# Mutating a minibinder against a DUF4178 domain-containing protein

The target is a DUF4178 domain-containing protein from a Gemmatimonadota bacterium.

Target sequence: MPEAPQWARVRGEVNCHVRRGAWYEVLRLTPEDAVLEVNRQPVRLERASLEIVPRRPERWSVVDRPRDSVDMPMSWGSRYVVCPRCCHRQSLSGQPAQLPCAMCGGVFAIAWDDHP

Starting binder: QSRYEKALAELAELLKKMEKGELSDIDKKKMKEALDEIARLAAAGKLSEKLVLAGSDKINFYVQKGGDIVGLKENEEDRILAIMEKEMIRVKSQ

Modelled complex:
């Protein structure tokens, strides 16, 4: 039986070619590097920059506005959420228990206790 | 302006190719060029309200759907989205 894929999210202070808070499937993992599936393309990142988990996350990531991202939509305010299914980023009002994704339509709980 | 509308139409076609797994390296370059063109035109602050309204939600969709494929860093995606939001605010204030 094929082994279930692992999933990875970049650690909070890393600016790279993936979205902070988004979870990506791990295609290949070595001690030093991981290859992630990003919009159906392989992307190589250093393993040390990643949080890796054994099962697909099913909760929105809550992301604080990055310090180095001064040109970000004002409507996102001090934090936004990232869809665990399609990586869509959207604004957040209040502290709802769950939220539908405007892009994929999935409804997921919000990981208020888990920050990237 | 017709360049803005042409860029939007091209992005829509390229996104269809992406979803089918048919996006070539040339297509990726065209997608990035179209996003850059839209950002440049929006940053000039001269688009009509009709054009801004027609493109604003589409650009958000295109950037969030295809940005990783064409090699945008997260802060580059953020900048394009911020430009479109600023332009939307400008036209709504008229």
């Amino acid at each position: 039986m094929p082994e279930a894929p692992q999933w990875a999210r970049v650690r909070g202070e890393v600016n790279c070619h993936v979205r902070r808070g988004a979870w990506y499937e791990v295609l290949r993992l070595t001690p030093e590097d991981a290859v992630l599936e990003v919009n159906r393309q392989p992307v190589r990142l250093e393993r040390a920059s990643l949080e890796i988990v054994p099962r697909r996350p099913e909760r929105w990531s809550v992301v604080d506005r990055p310090r180095d991202s001064v040109d970000m939509p004002m409507s996102w305010g001090s934090r936004y959420v990232v869809c665990p299914r399609c990586c869509h980023r959207q604004s957040l009002s209040g502290q709802p228990a769950q939220l539908p994704c405007a892009m994929c339509g999935g409804v997921f709980a919000i990981a208020w206790d888990d920050h990237p | 302006q017709s360049r803005y509308e042409k860029a939007l139409a091209e992005l829509a076609e390229l996104l269809k190719k992406m979803e089918k797994g048919e996006l070539s390296d040339i297509d990726k370059k065209k997608m990035k060029e179209a996003l850059d063109e839209i950002a440049r035109l929006a940053a000039a602050g001269k688009l009509s309200e009709k054009l801004v309204l027609a493109g604003s939600d589409k650009i958000n969709f295109y950037v969030q759907k295809g940005g990783d494929i064409v090699g945008l860093k997260e802060n580059e995606e953020d900048r394009i989205l911020a430009i479109m939001e600023k332009e939307m605010i400008r036209v709504k204030s008229q």

Every structure here, and every gain, loss or neutral effect, is a computational estimate rather than a measurement.

## 1. What does E85Q do to the starting binder?

Result: E85Q is predicted to impair binding. In the starting design, our first reference, E85 on helix 4 rests against target P73 and M74 and hydrogen-bonds to S75 and the M74–S75 backbone. The variant cannot be placed reliably. Glutamine is similar in size, so the negative charge probably matters.

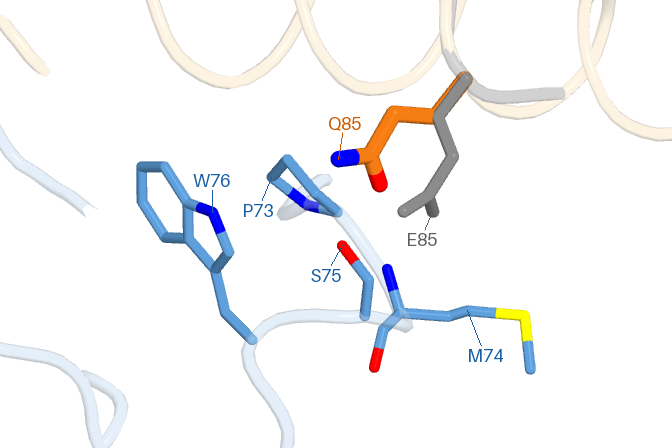
E85Q overlaid on the reference pose near target P73–W76, with the old side chain gray, the new one orange and target residues blue. These views use one predicted model apiece and draw its polar contacts as dashes; the text follows the consensus of the predictions, so the two can differ.

## 2. How does K20I/K28R/K65S/A82K fare?

Result: A large predicted loss, with no dependable pose. In the reference, K20 grazes target R40, K28 hydrogen-bonds to Q41, the K65 backbone bonds to N39, and A82 meets M72 and P73. Lysine may crowd that last spot, but no mutation is isolated.

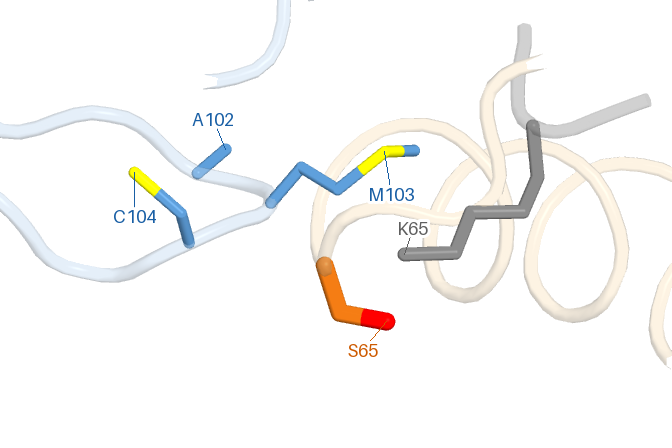
K65S overlaid on the reference pose beside target A102, M103 and C104.

## 3. What about N60D/L72P/E74Y/N75F?

Result: The modelled interaction gets much weaker, and the pose is uncertain. Binder N60, L72 and N75 only brush the target. E74, on helix 4, lies against target R19, hydrogen-bonds to Y80 and the R20 backbone, and forms a salt bridge with R89, making its replacement the leading suspect.

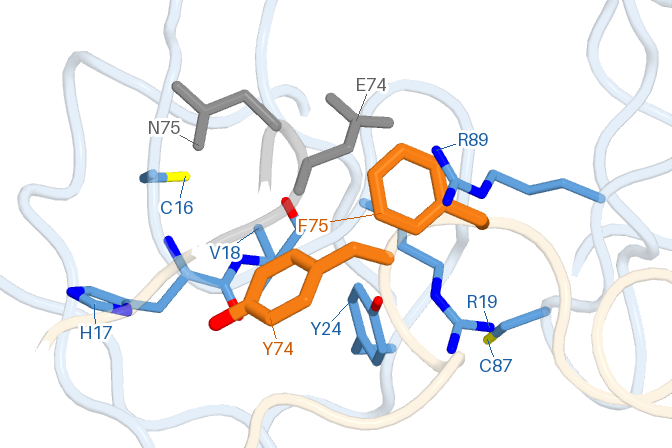
E74Y and N75F overlaid on the reference pose near target C16–R19 and R89.

## 4. What follows from E19Y/Q64E/I69N/A82V?

Result: This set is predicted to be very damaging. It alters binder E19, whose backbone bonds to target R40; Q64, which engages R19, H88 and R89; I69, which leans on N39 and Q41; and A82. Without a trustworthy pose, the blame cannot be divided.

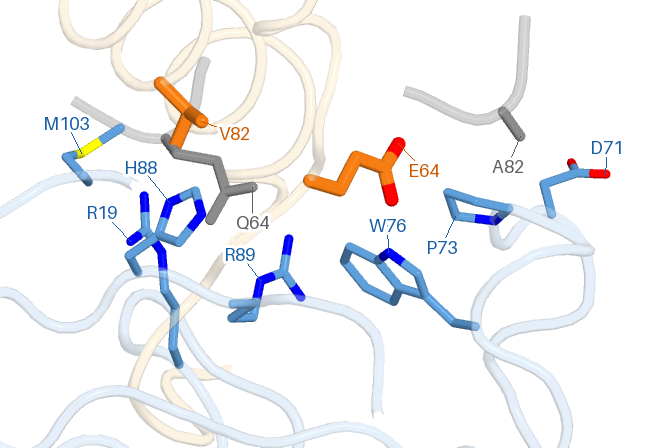
Q64E and A82V overlaid on the reference pose near target R19, P73, H88 and R89.

## 5. How does F61Y/L72F/D78W/L81I compare?

Result: Predicted binding falls sharply, leaving no reliable pose. In the reference, F61 touches target M103, L72 skims H17, D78 meets M72 and pairs with R89, and L81 nestles against P73 and W76. Tryptophan may be too bulky at 78, though any of these mutations could contribute.

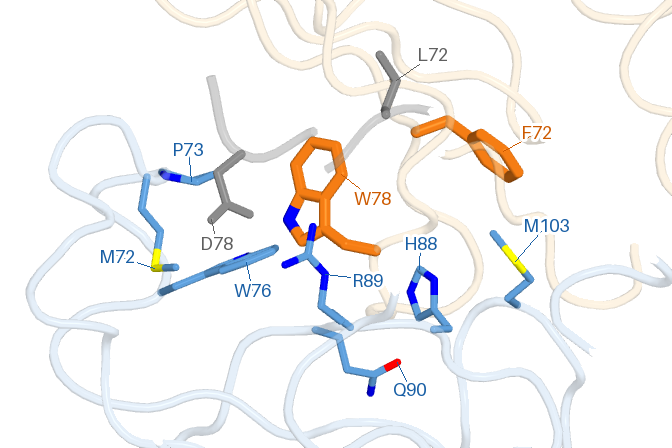
D78W and L72F overlaid on the reference pose near target M72, W76, H88 and R89.

## 6. What happens with N75W?

Result: N75W brings a predicted loss, and the binder's placement becomes uncertain. N75, on helix 4, makes only glancing contact with target N15, so lost contacts explain little. A large aromatic ring may fit poorly beside this polar loop residue.

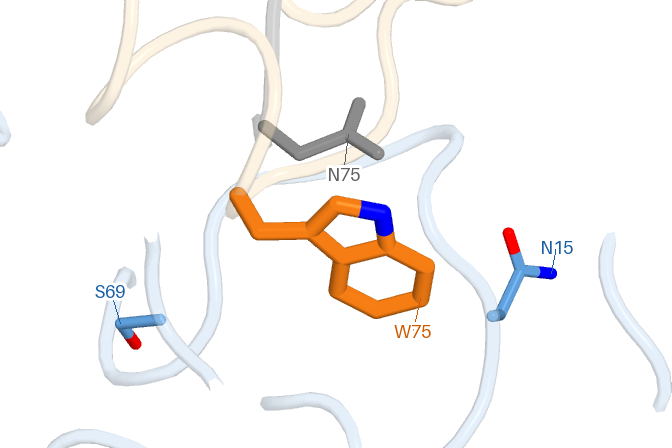
N75W near target N15 and S69.

## 7. Where does Q64L/I69L/K73D/D78G lead?

Result: The modelled interaction gets weaker, without a dependable pose. Leucine at 64 cannot make side-chain hydrogen bonds, and glycine at 78 cannot reach target R89. The binder side chains facing target N39 and H17, at 69 and 73, also change, so the cause stays open.

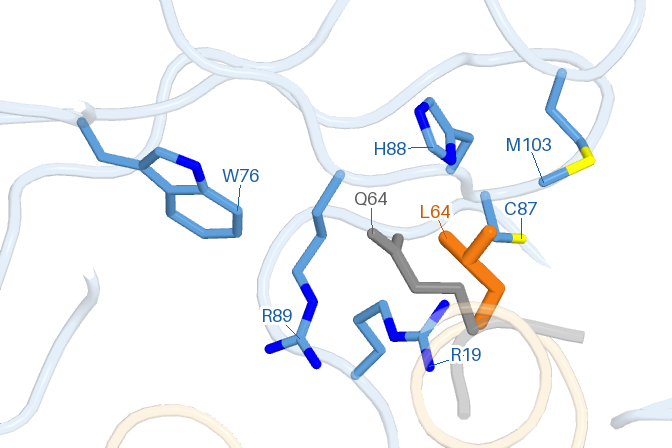
Q64L near target R19, H88 and R89.

## 8. What does E74Y do alone?

Result: A large predicted loss, again with an unresolved pose. This mutation is therefore enough to produce a drop like variant 3's. Glutamate suits a site flanked by target R19 and R89, whereas tyrosine is bulkier and cannot form the salt bridge.

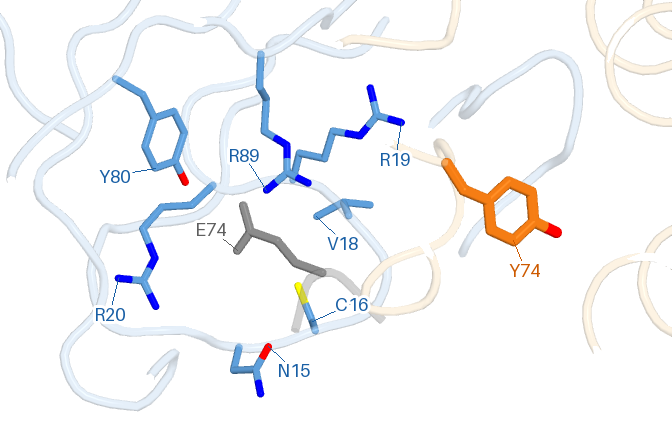
E74Y overlaid on the reference pose near target R19, R20, Y80 and R89.

## 9. How does A82Y fare?

Result: A82Y is predicted to impair binding severely, and no convincing pose emerges. Alanine's methyl group sits against target M72 and P73. Lysine and valine here also belonged to losing variants, which suggests there is little spare room.

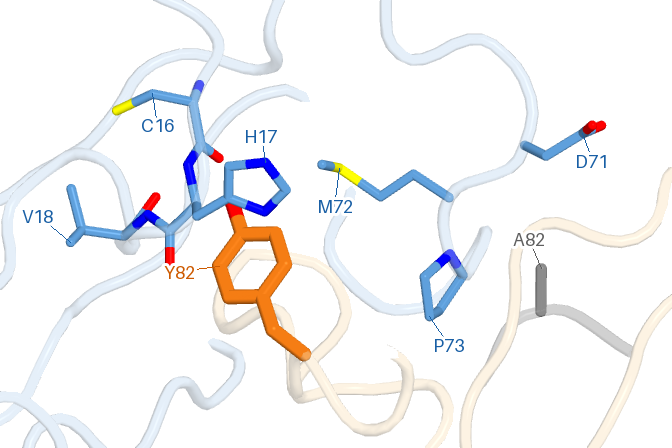
A82Y overlaid on the reference pose near target D71, M72 and P73.

## 10. What comes of K20Q/K73E/E74A/E77K?

Result: The modelled interaction weakens greatly, and its geometry is uncertain. Binder K20 and K73 border target R40 and H17, while E74 pairs with R89 and E77 with both R19 and R89. Removing one acid and reversing the other plausibly upsets this charge match, although neither mutation is isolated.

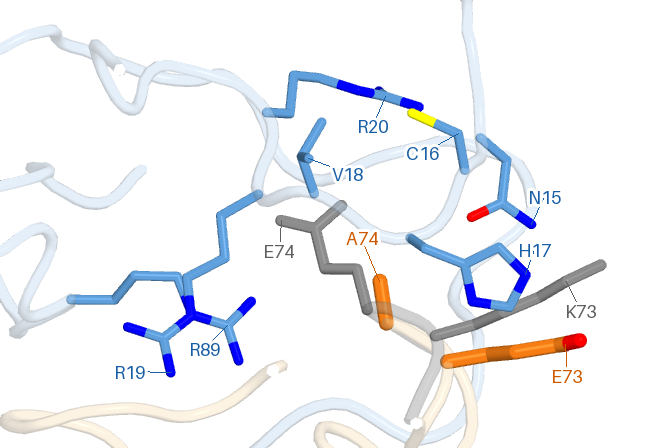
E74A and K73E overlaid on the reference pose near target H17, R19 and R89.

## 11. What is the effect of G66A?

Result: G66A gives a predicted gain and joins the reference. Neither glycine nor alanine at this helix 3 position holds a steady target contact. Elsewhere, binder E74 settles against target R89, while D68, I69 and A82 lose some packing. These shifts do not explain the gain, but alanine favors helices more than glycine does and may steady this one.

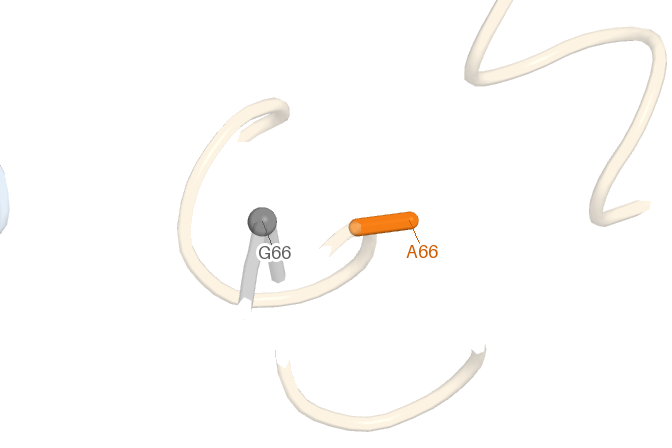
G66A, with no target residue close enough to be drawn.

## 12. How does Q64W compare?

Result: Q64W is predicted to be damaging. Q64, on helix 3, hydrogen-bonds to target H88 and the R89 backbone, and through its own backbone to R19. Tryptophan merely rests against R19. New bonds from binder K65 and D68 to target N39 apparently cannot compensate.

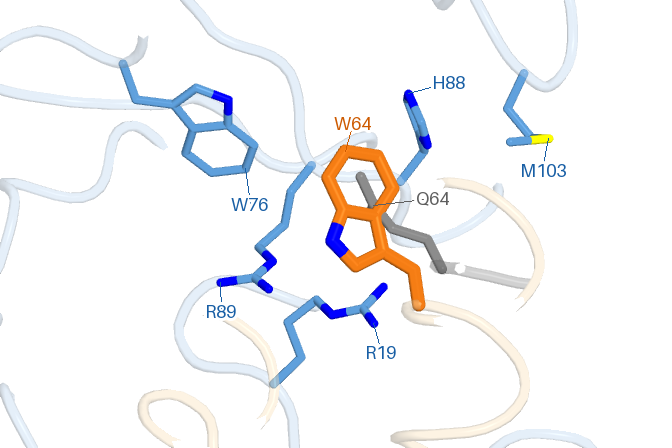
Q64W near target R19, H88 and R89.

## 13. What changes with D68S?

Result: D68S is predicted to be tolerated, with about the same binding, and is not carried forward. On helix 3, aspartate's packing against target N39 gives way to a serine hydrogen bond, while binder K65 and E74 lose some packing. Either small polar residue seems to suit the site.

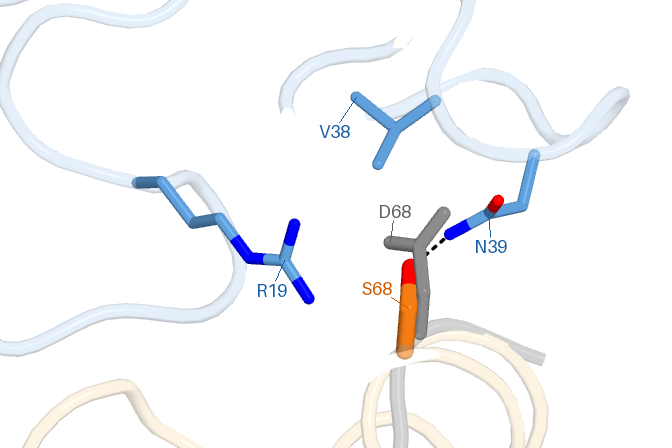
D68S near target R19, V38 and N39.

## 14. What does Q64E do alone?

Result: The modelled interaction gets much stronger, and Q64E enters the reference. Glutamate keeps the bonds to target R19 and H88 and now lies against R19, though it gives up contact with R89. Binder D68 gains a salt bridge with target R19. Added negative charge probably suits this arginine-rich patch. Variant 4 also carried Q64E, so a losing combination can hide a useful mutation.

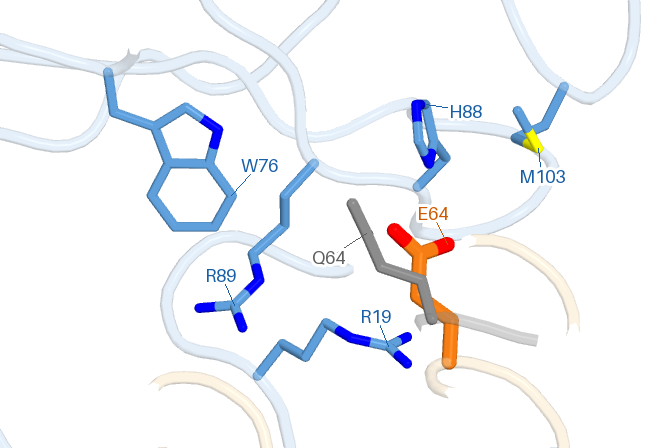
Q64E near target R19, H88 and R89.

## 15. What happens with I69R?

Result: I69R causes a large predicted loss. At the end of helix 3, arginine keeps isoleucine's contact with target N39, adds a bond to its backbone and reaches Q41. Binder E64 gains a salt bridge with target R19 as D68 loses its own. The contacts do not explain so steep a drop.

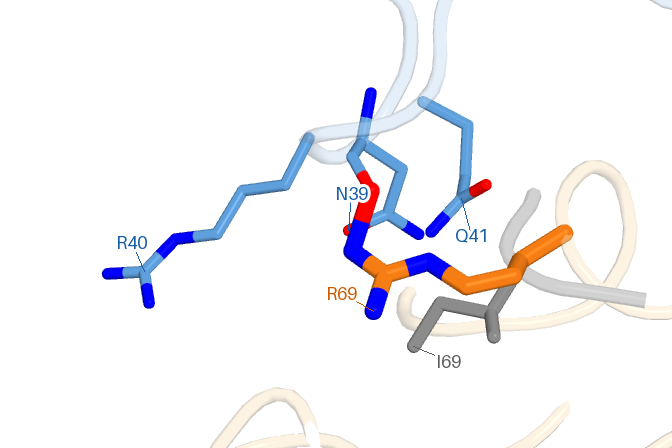
I69R near target N39, R40 and Q41.

## 16. How does M31F/A34I/I69R/D78N fare?

Result: The combination is predicted to improve binding and becomes the reference. Positions 31 and 34, on helix 2, have no steady target contact before or after, so the larger side chains may act within the binder. R69 hydrogen-bonds to target N39 and meets R40 and Q41, despite sharing R40's charge. N78 stays against target M72 and trades the R89 salt bridge for a hydrogen bond, while binder E64 now pairs with R89.

Since I69R alone is predicted to be damaging, its effect appears to depend on its companions, none of which can be credited individually.

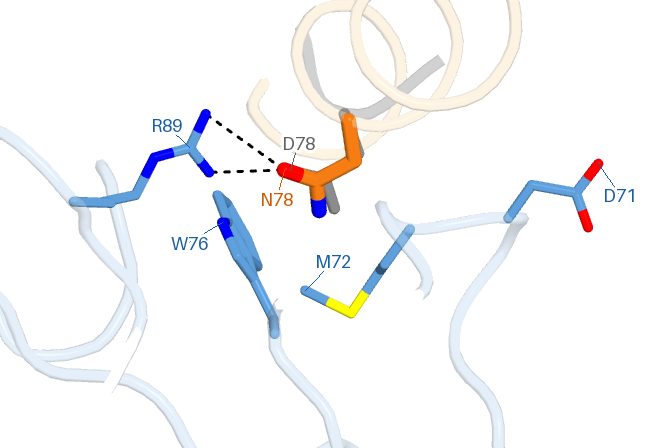
D78N near target D71, M72, W76 and R89.

## The final design

Variant 16 is the best overall, carrying M31F/A34I/Q64E/G66A/I69R/D78N. Its interface is modelled with confidence, and its predicted binding is far better than the starting design's.

Final binder: QSRYEKALAELAELLKKMEKGELSDIDKKKFKEILDEIARLAAAGKLSEKLVLAGSDKINFYVEKAGDRVGLKENEENRILAIMEKEMIRVKSQ

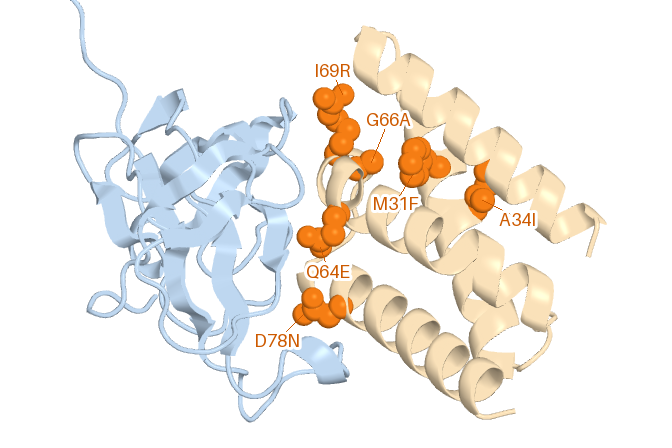
The final complex, with the target pale blue, the binder pale orange and side chains that differ from the start as orange spheres.

## What does this target want from a binder?

The predictions favor acidic side chains around target R19, H88 and R89. Glutamate is preferred at binder positions 64 and 74, and E77 bridges both arginines, though it is never mutated alone. Position 78 can hold aspartate or, in the final combination, asparagine.

Along target M72–W76, the models favor a small alanine at binder position 82 and glutamate at 85, with L81 supplying hydrophobic contact. Near target N39, aspartate or serine serves at 68, while arginine at 69 is supported only alongside F31, I34 and N78. Away from the contacts, alanine is preferred to glycine at 66.

The predictions argue against large aromatics at binder positions 64, 74, 75 and 82, against neutralizing E85, and against judging a mutation by its added contacts alone.